The target here is phage tail assembly protein from Brevundimonas (the stretch shown may be one domain of it).

Target sequence: MSDTELQSGDDEAPAFERGVDDNGRAWVKVPLQRPLQRADNKYDHVIVRAPLGSDYQGTSLSAIHQADYNALCVVIPRITEPVIHKQDLQRMPSDDLAMISGEVVAFLYTRAQRRQLGLTE
Starting nanobody, numbered sequentially along the chain: QVQLVESGGGLVQSGDSLRLSCTASGRTLIIINMGWYRQAPGKRRELVADIQLFGGTIYADSVKGRFTISRDNTKDTVYLQMNSLKPEDTAVYYCNALSLDTLRYYWGKGTQVTVSS

Backbone model:
């Protein structure tokens, strides 16, 4: 029994490309393990935009925090480019779903809210 | 700098259990999600389980019902309880975390899990 490390590295993974559009809406470019197929195009990534209040209609912030599949199926199609439809989510590798879900949750927090969670040390 | 350190791997027999742990250290203030990925020889690294800041979980289909992910936010530590282990679970298991402060993903060095028949 041993806990063998495969390599000695301490570098973080490359940061995902992020930005803010002309209307001030934050976005992140998320690479996909399984490319989206759209007609003659394959997309190795998707743009995920910060949800607006209307993007949550029919679900809740609490459900998104819980990674509730039905909540993700409501919100993700409204905030992704190319659009990730429910049928895509049904076939999506859990890898891609986890990455997108994490980014959606990250958009819920401002700097002030992070301080209120007491994680300033 | 955020460092992730895994522990708990080893050699076990089919049907046994193992518990992995991973602790984030450094200047991280908030970890959004933490998770476990695995890579078997000749295969792509794949998600095993992921857990969000407030407890939401995502599991690979191949481990549902056998593996349980949990986290302790006061220690920035994630755990993977692996029950009913199969030879197919043999892999290097990597811890992963998304930092809200840096918006970057961090990876551990991995811990070997070997399940003999």

Every structure and every binding outcome below is computed from modelled complexes of the two proteins; nothing has been measured.

Step 1 is G56M. I'll call the best design so far the parent sequence, and here that is the starting nanobody. G56 sits in CDR2 and makes only slight contact with the target's H65, Q66 and A67. With G56M introduced, the predicted affinity of the binder for the target holds about steady, so the parent sequence stays as it was. M56 now rests against the target's A67, but the modelled pose shifts and the binder's Q52 loses its hydrogen bond to the target's S101. The new nonpolar contact and the lost polar one may roughly cancel.

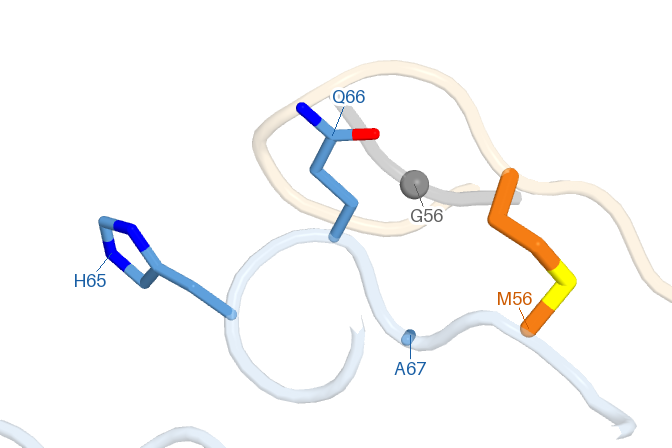
G56M in close-up, with the old side chain in gray, the new one in orange and the target's H65, Q66 and A67 in blue. The close-ups each come from a single predicted structure, whose polar contacts are dashed; a bond that most other predictions lack is treated as absent in the text.

Step 2 pairs G56K with L100F. G56 has the same faint contacts as before, while L100, in CDR3, packs against the target's A106, Y109 and R114. Consider G56K and L100F together: relative to the parent sequence, the affinity of this binder for the target is predicted to be much lower. Neither substitution is kept. The model finds no trustworthy placement for either new side chain, so the contacts can't explain the drop or divide the blame.

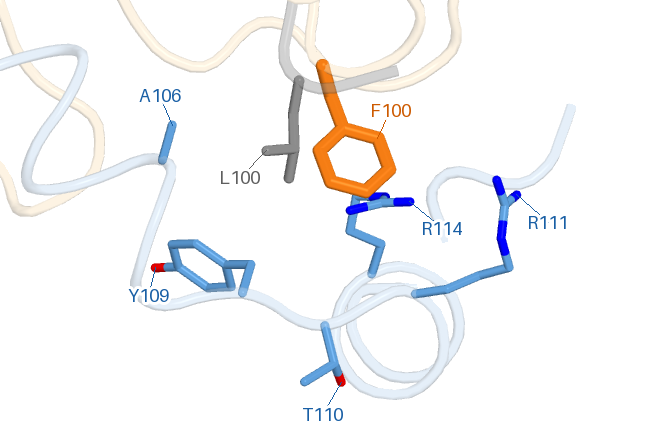
L100F laid onto the earlier design's pose, near the target's A106, Y109, T110, R111 and R114.

Step 3 combines F54L, N96V and Y105F. In CDR2, F54 packs on the target's H65. In CDR3, N96 just grazes M99, while Y105 does much more: it packs on F16 and M99, hydrogen-bonds to E103, and pairs backbone to backbone with A13. The predicted binding call for the trio against the target is a large loss, and the parent sequence stands. No reliable interface comes out of the model. Phenylalanine lacks tyrosine's hydroxyl, so it cannot keep the side-chain hydrogen bond to E103; that may contribute, but three changes arrived together.

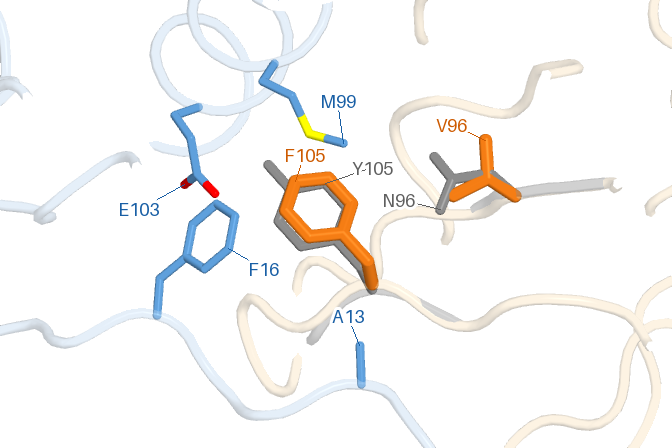
Y105F and N96V laid onto the earlier design's pose, with the target's A13, F16, M99 and E103.

Step 4 brings D50G, Y59T and Y105E. D50, in CDR2, packs on the target's A98; Y59, also in CDR2, lightly brushes S94; Y105 has the CDR3 contacts just described. With these three introduced, the affinity of the binder for the target is predicted to fall sharply, and none is carried forward. The new contacts can't be read with confidence. One plausible factor is that Y105E sets a negative charge near the target's own negative E103, though the other two substitutions could matter as well.

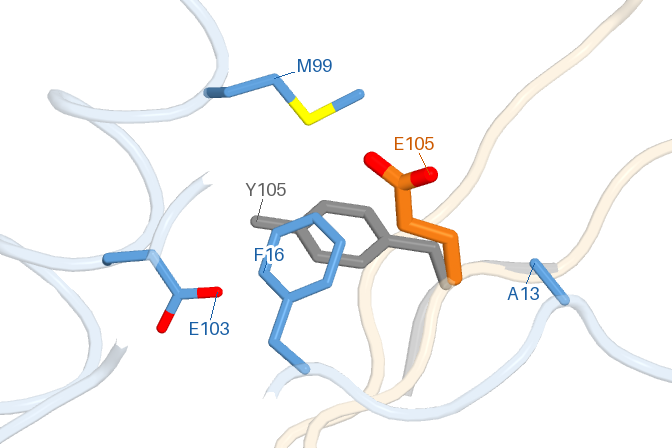
Y105E laid onto the earlier design's pose, with the target's A13, F16, M99 and E103.

Step 5 is L98I with Y105R. L98 is a CDR3 residue packing on the target's G102, and Y105 is again the tyrosine facing F16, M99 and E103. Consider L98I and Y105R as a pair: relative to the parent sequence, the modelled affinity for the target is lowered by a wide margin. The parent sequence doesn't change. The model doesn't settle on a dependable interface. Arginine has no aromatic ring to set against F16 and M99, which may hurt, but the pair can't be separated.

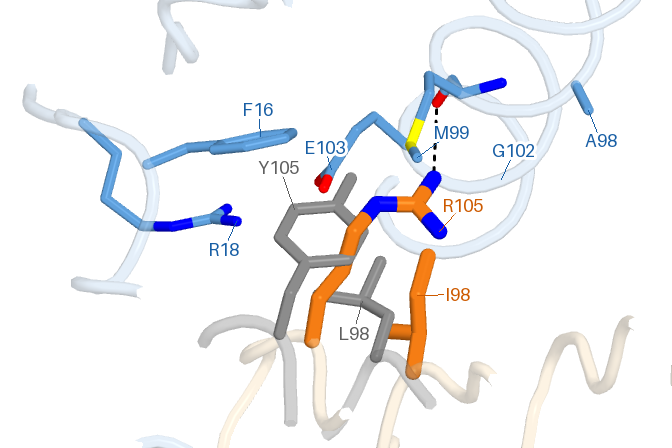
Y105R and L98I in close-up, with the target's F16, R18, A98, M99, G102 and E103.

Step 6 puts D50R together with L100F. D50 packs on the target's A98, and L100 on A106, Y109 and R114. The computed binding call for D50R plus L100F against the target is a loss, and a large one, so both are dropped. Again there is no pose worth interpreting. D50R places a long, charged side chain beside a small nonpolar alanine, a doubtful match, but L100F came with it and either could be responsible.

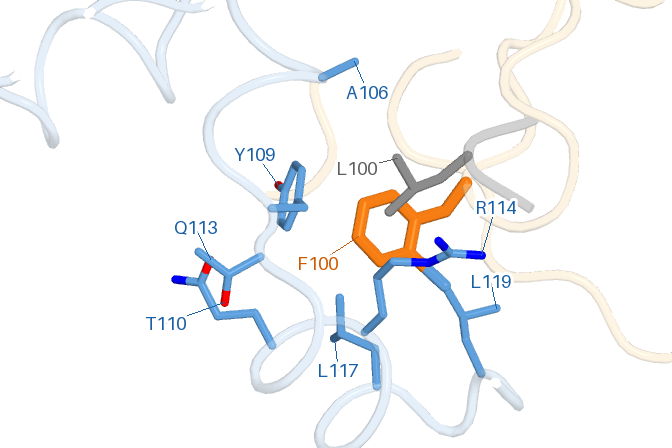
L100F in close-up, with the target's A106, Y109, T110, Q113, R114, L117 and L119.

Step 7 is F54E alone. F54 is the CDR2 phenylalanine that packs on the target's H65. With F54E introduced, the affinity of the binder for the target is predicted to rise, a plain improvement, and E54 joins the parent sequence. The new side chain still packs on H65. A likely reason is that a negatively charged, polar group suits a histidine better than a greasy ring does.

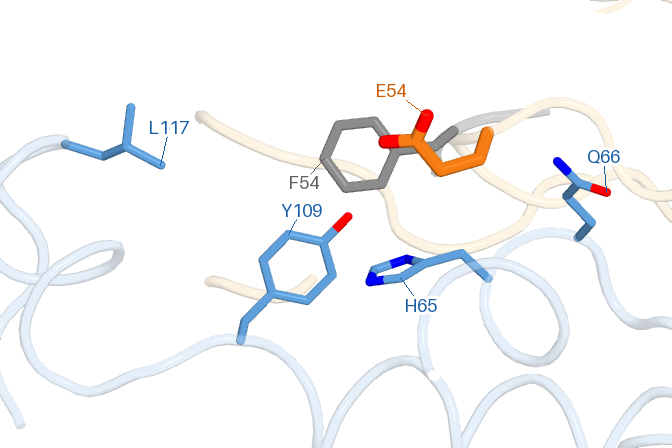
F54E in close-up, with the target's H65, Q66, Y109 and L117.

Step 8 tries D50P, G56S and Y106W on that new parent. D50 packs on the target's A98, G56 barely meets Q66, and Y106, in CDR3, packs on E12. Consider all three at once: relative to the parent sequence, the affinity of this binder for the target is predicted to be far lower. None is kept. The modelled interface is too uncertain to say which substitution does the damage, or how.

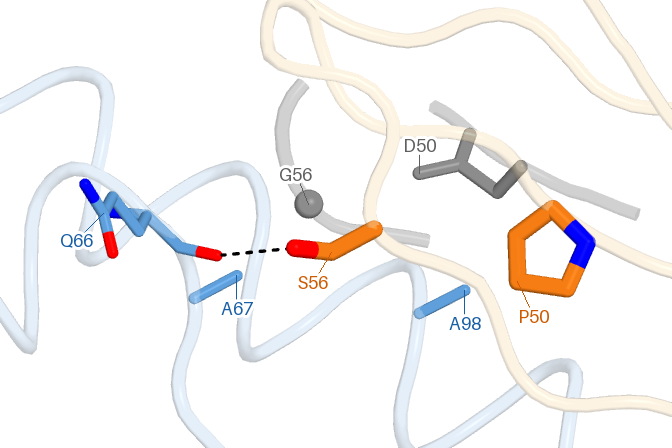
D50P and G56S in close-up, with the target's Q66, A67 and A98.

Step 9 is I32W by itself. I32 sits in CDR1 and packs on the target's V105, A106 and Y109. The predicted binding call for I32W against the target is a severe loss, and I32 stays. No clear placement emerges for the tryptophan. Since this is a single substitution, the drop belongs to it; the probable reason is size, with a bulky double ring asked to fit where a medium-sized side chain sat.

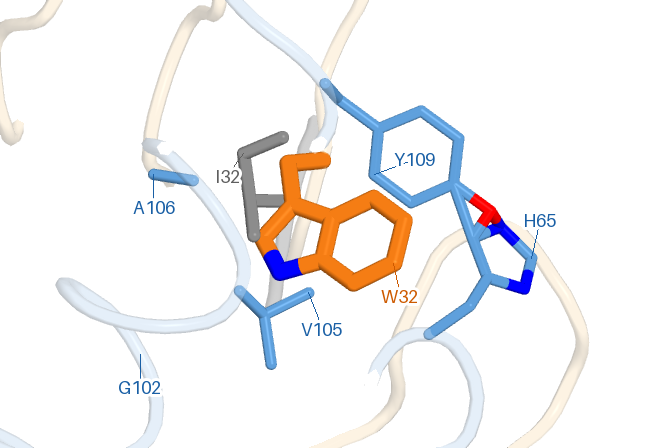
I32W in close-up, with the target's H65, G102, V105, A106 and Y109.

Step 10 is G56L, also alone. G56 makes only a slight contact with the target's Q66. With G56L introduced, the affinity of the binder for the target is predicted to drop steeply, so G56 remains. L56 does pack on A67. Elsewhere, Y59 gains a backbone hydrogen bond to S94 and Y105 gains one to the backbone of M99, while Q52 loses its bond to S101 and L100 its backbone bond to R114. This tally doesn't account for so large a fall, especially as G56M also reached A67 at little cost.

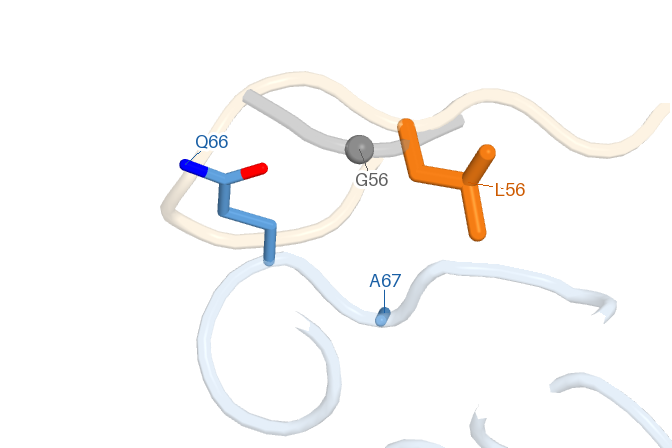
G56L in close-up, with the target's Q66 and A67.

Step 11 groups I32L, E54F and G56L. I32 packs on the target's V105, A106 and Y109, E54 on H65, and G56 touches Q66 faintly. Consider the three together: relative to the parent sequence, the computed affinity for the target is greatly reduced, and the parent sequence holds. The new contacts are unreliable. G56L was already costly alone, so it may explain much of this, leaving I32L and E54F unjudged.

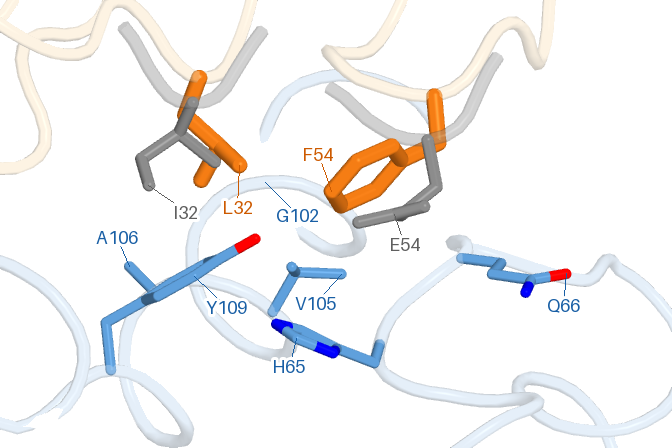
I32L and E54F in close-up, with the target's H65, Q66, G102, V105, A106 and Y109.

Step 12 is L100T. In the current parent, L100 packs on the target's Y109, R114 and L119, and its backbone hydrogen-bonds to R114. The modelled binding call for L100T against the target is a heavy loss, so L100 stays. T100 keeps only its packing on Y109, and Q52 loses its hydrogen bond to S101. Threonine is smaller and more polar than leucine, so it probably covers this surface less well.

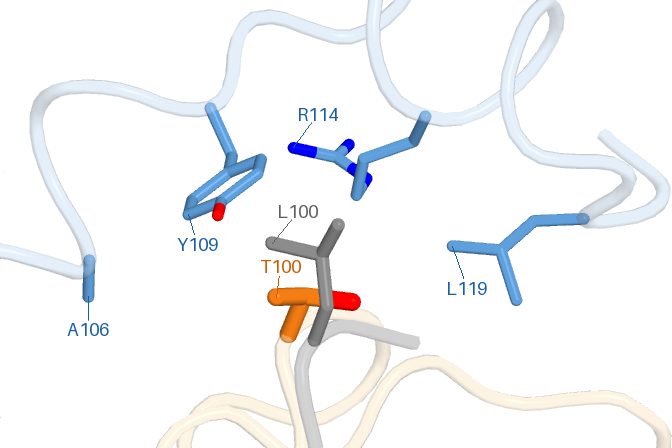
L100T in close-up, with the target's A106, Y109, R114 and L119.

Step 13 joins N33A and Q52M. N33, in CDR1, barely reaches the target's A98 and G102; Q52, in CDR2, hydrogen-bonds to S101. With both introduced, the affinity of the binder for the target is predicted to rise clearly, and both enter the parent sequence. A33 has no steady contact, while M52 packs on A67, S101 and G102. E54 gains hydrogen bonds to Q66 (from its backbone) and Y109, and L100 reaches T110 but loses its backbone bond to R114. Methionine's larger nonpolar surface may outweigh the lost bond to S101, though the pair wasn't split.

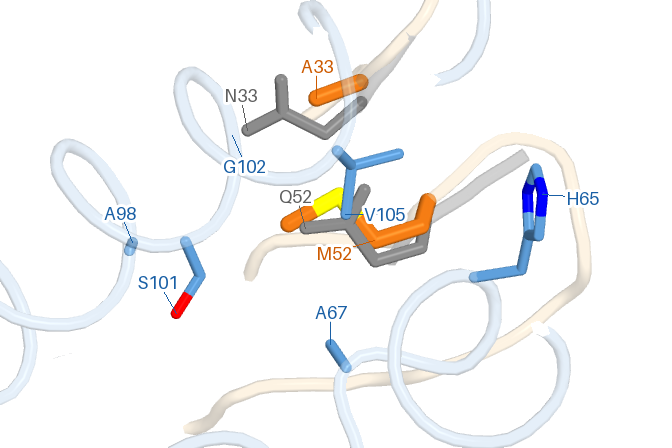
Q52M and N33A in close-up, with the target's H65, A67, A98, S101, G102 and V105.

Step 14 is M52S, G55H and G56Q. M52 packs on the target's A67, S101 and G102, while G55 and G56, its CDR2 neighbors, both touch Q66 only lightly. Consider this set: relative to the parent sequence, the affinity of the binder for the target is predicted to be much weaker, and all three are discarded. The model offers no firm contacts. Small, polar serine can't replace methionine's nonpolar surface, which may be part of the story, but the glycine changes are tangled up with it.

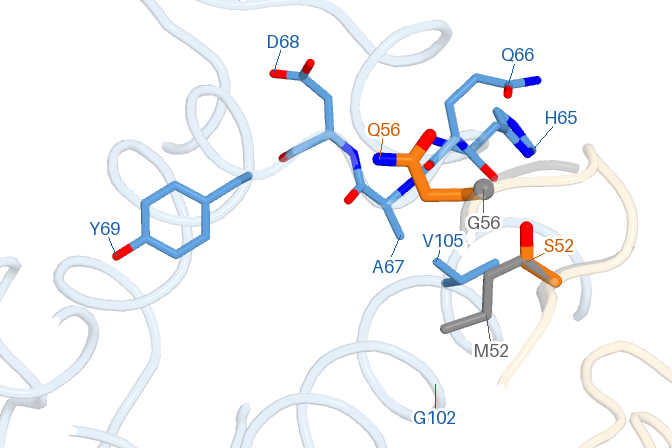
M52S and G56Q laid onto the earlier design's pose, with the target's H65, Q66, A67, D68, Y69, G102 and V105.

Step 15 is L98F with Y105F. L98 packs on the target's G102; Y105 packs on F16 and M99 and hydrogen-bonds to E103. The predicted binding call for this pair against the target is a big loss, and the parent sequence is unchanged. No dependable pose results. Y105F again removes the hydroxyl needed for the E103 bond, a possible cause, but L98F may share the blame.

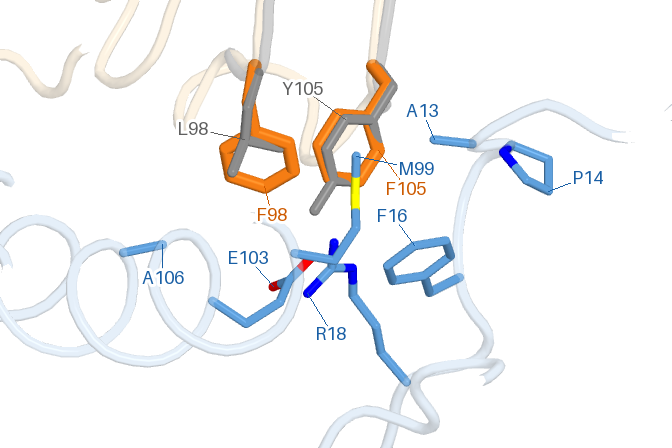
Y105F and L98F laid onto the earlier design's pose, with the target's A13, P14, F16, R18, M99, E103 and A106.

Step 16 makes T28G, I32P and D50L together. T28, in CDR1, has no steady contact; I32 packs on the target's V105, A106 and Y109; D50 packs on A98. With all three introduced, the affinity of the binder for the target is predicted to rise plainly, and all three are carried forward. The pose shifts. P32 still packs on A106 and Y109, and L50 on A98; I58 gains packing on A67, and L100 on R114. Against that, R44 loses a salt bridge with D95, E54 its bond to Y109, and L98 its contact with G102. Uncharged leucine is a more natural partner for A98 than aspartate, but no single substitution earns the credit.

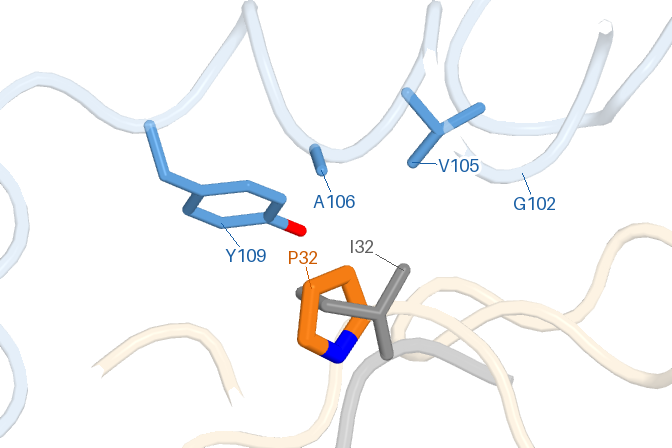
I32P in close-up, with the target's G102, V105, A106 and Y109.

That last design is the best overall, predicted to bind far better than the starting nanobody. It carries T28G, I32P, N33A, D50L, Q52M and F54E.

Best design: QVQLVESGGGLVQSGDSLRLSCTASGRGLIIPAMGWYRQAPGKRRELVALIMLEGGTIYADSVKGRFTISRDNTKDTVYLQMNSLKPEDTAVYYCNALSLDTLRYYWGKGTQVTVSS

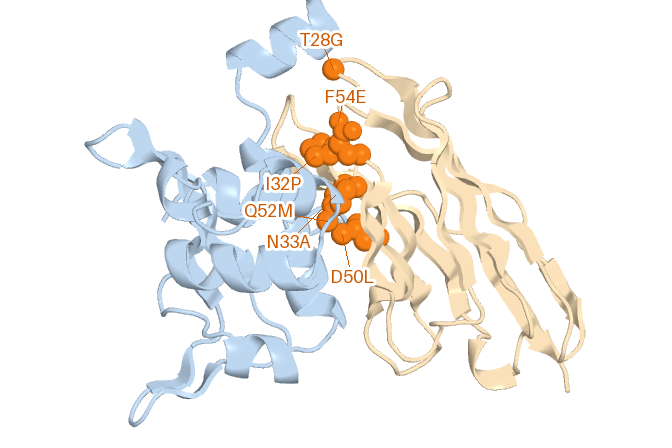
The whole final complex, with the target in pale blue, the binder in pale orange and the side chains that differ from the start as orange spheres.

So what does this target seem to want? The predictions favor a mostly nonpolar CDR2 face, with L50 against A98, M52 over A67, S101, G102 and V105, and I58 beside A67, L97 and A98. At 54 they favor glutamate, next to H65; that is the best-supported gain, since F54E was tested alone. At 32, a compact nonpolar residue looks suitable and tryptophan looks too big. At 100, keep leucine: threonine fails alone, and phenylalanine fails in both of its combinations. At 105, keep tyrosine, whose ring meets F16 and M99 and whose hydroxyl can serve E103; phenylalanine, glutamate and arginine all appear in losing designs, though never alone. Leave G56 as glycine, because leucine is costly there and methionine gains nothing. I30 on L117, R44 on Q33, L47 at S94, D95 and A98, and L103 at R18 also support the modelled interface, but no substitution tested them, so their importance remains open.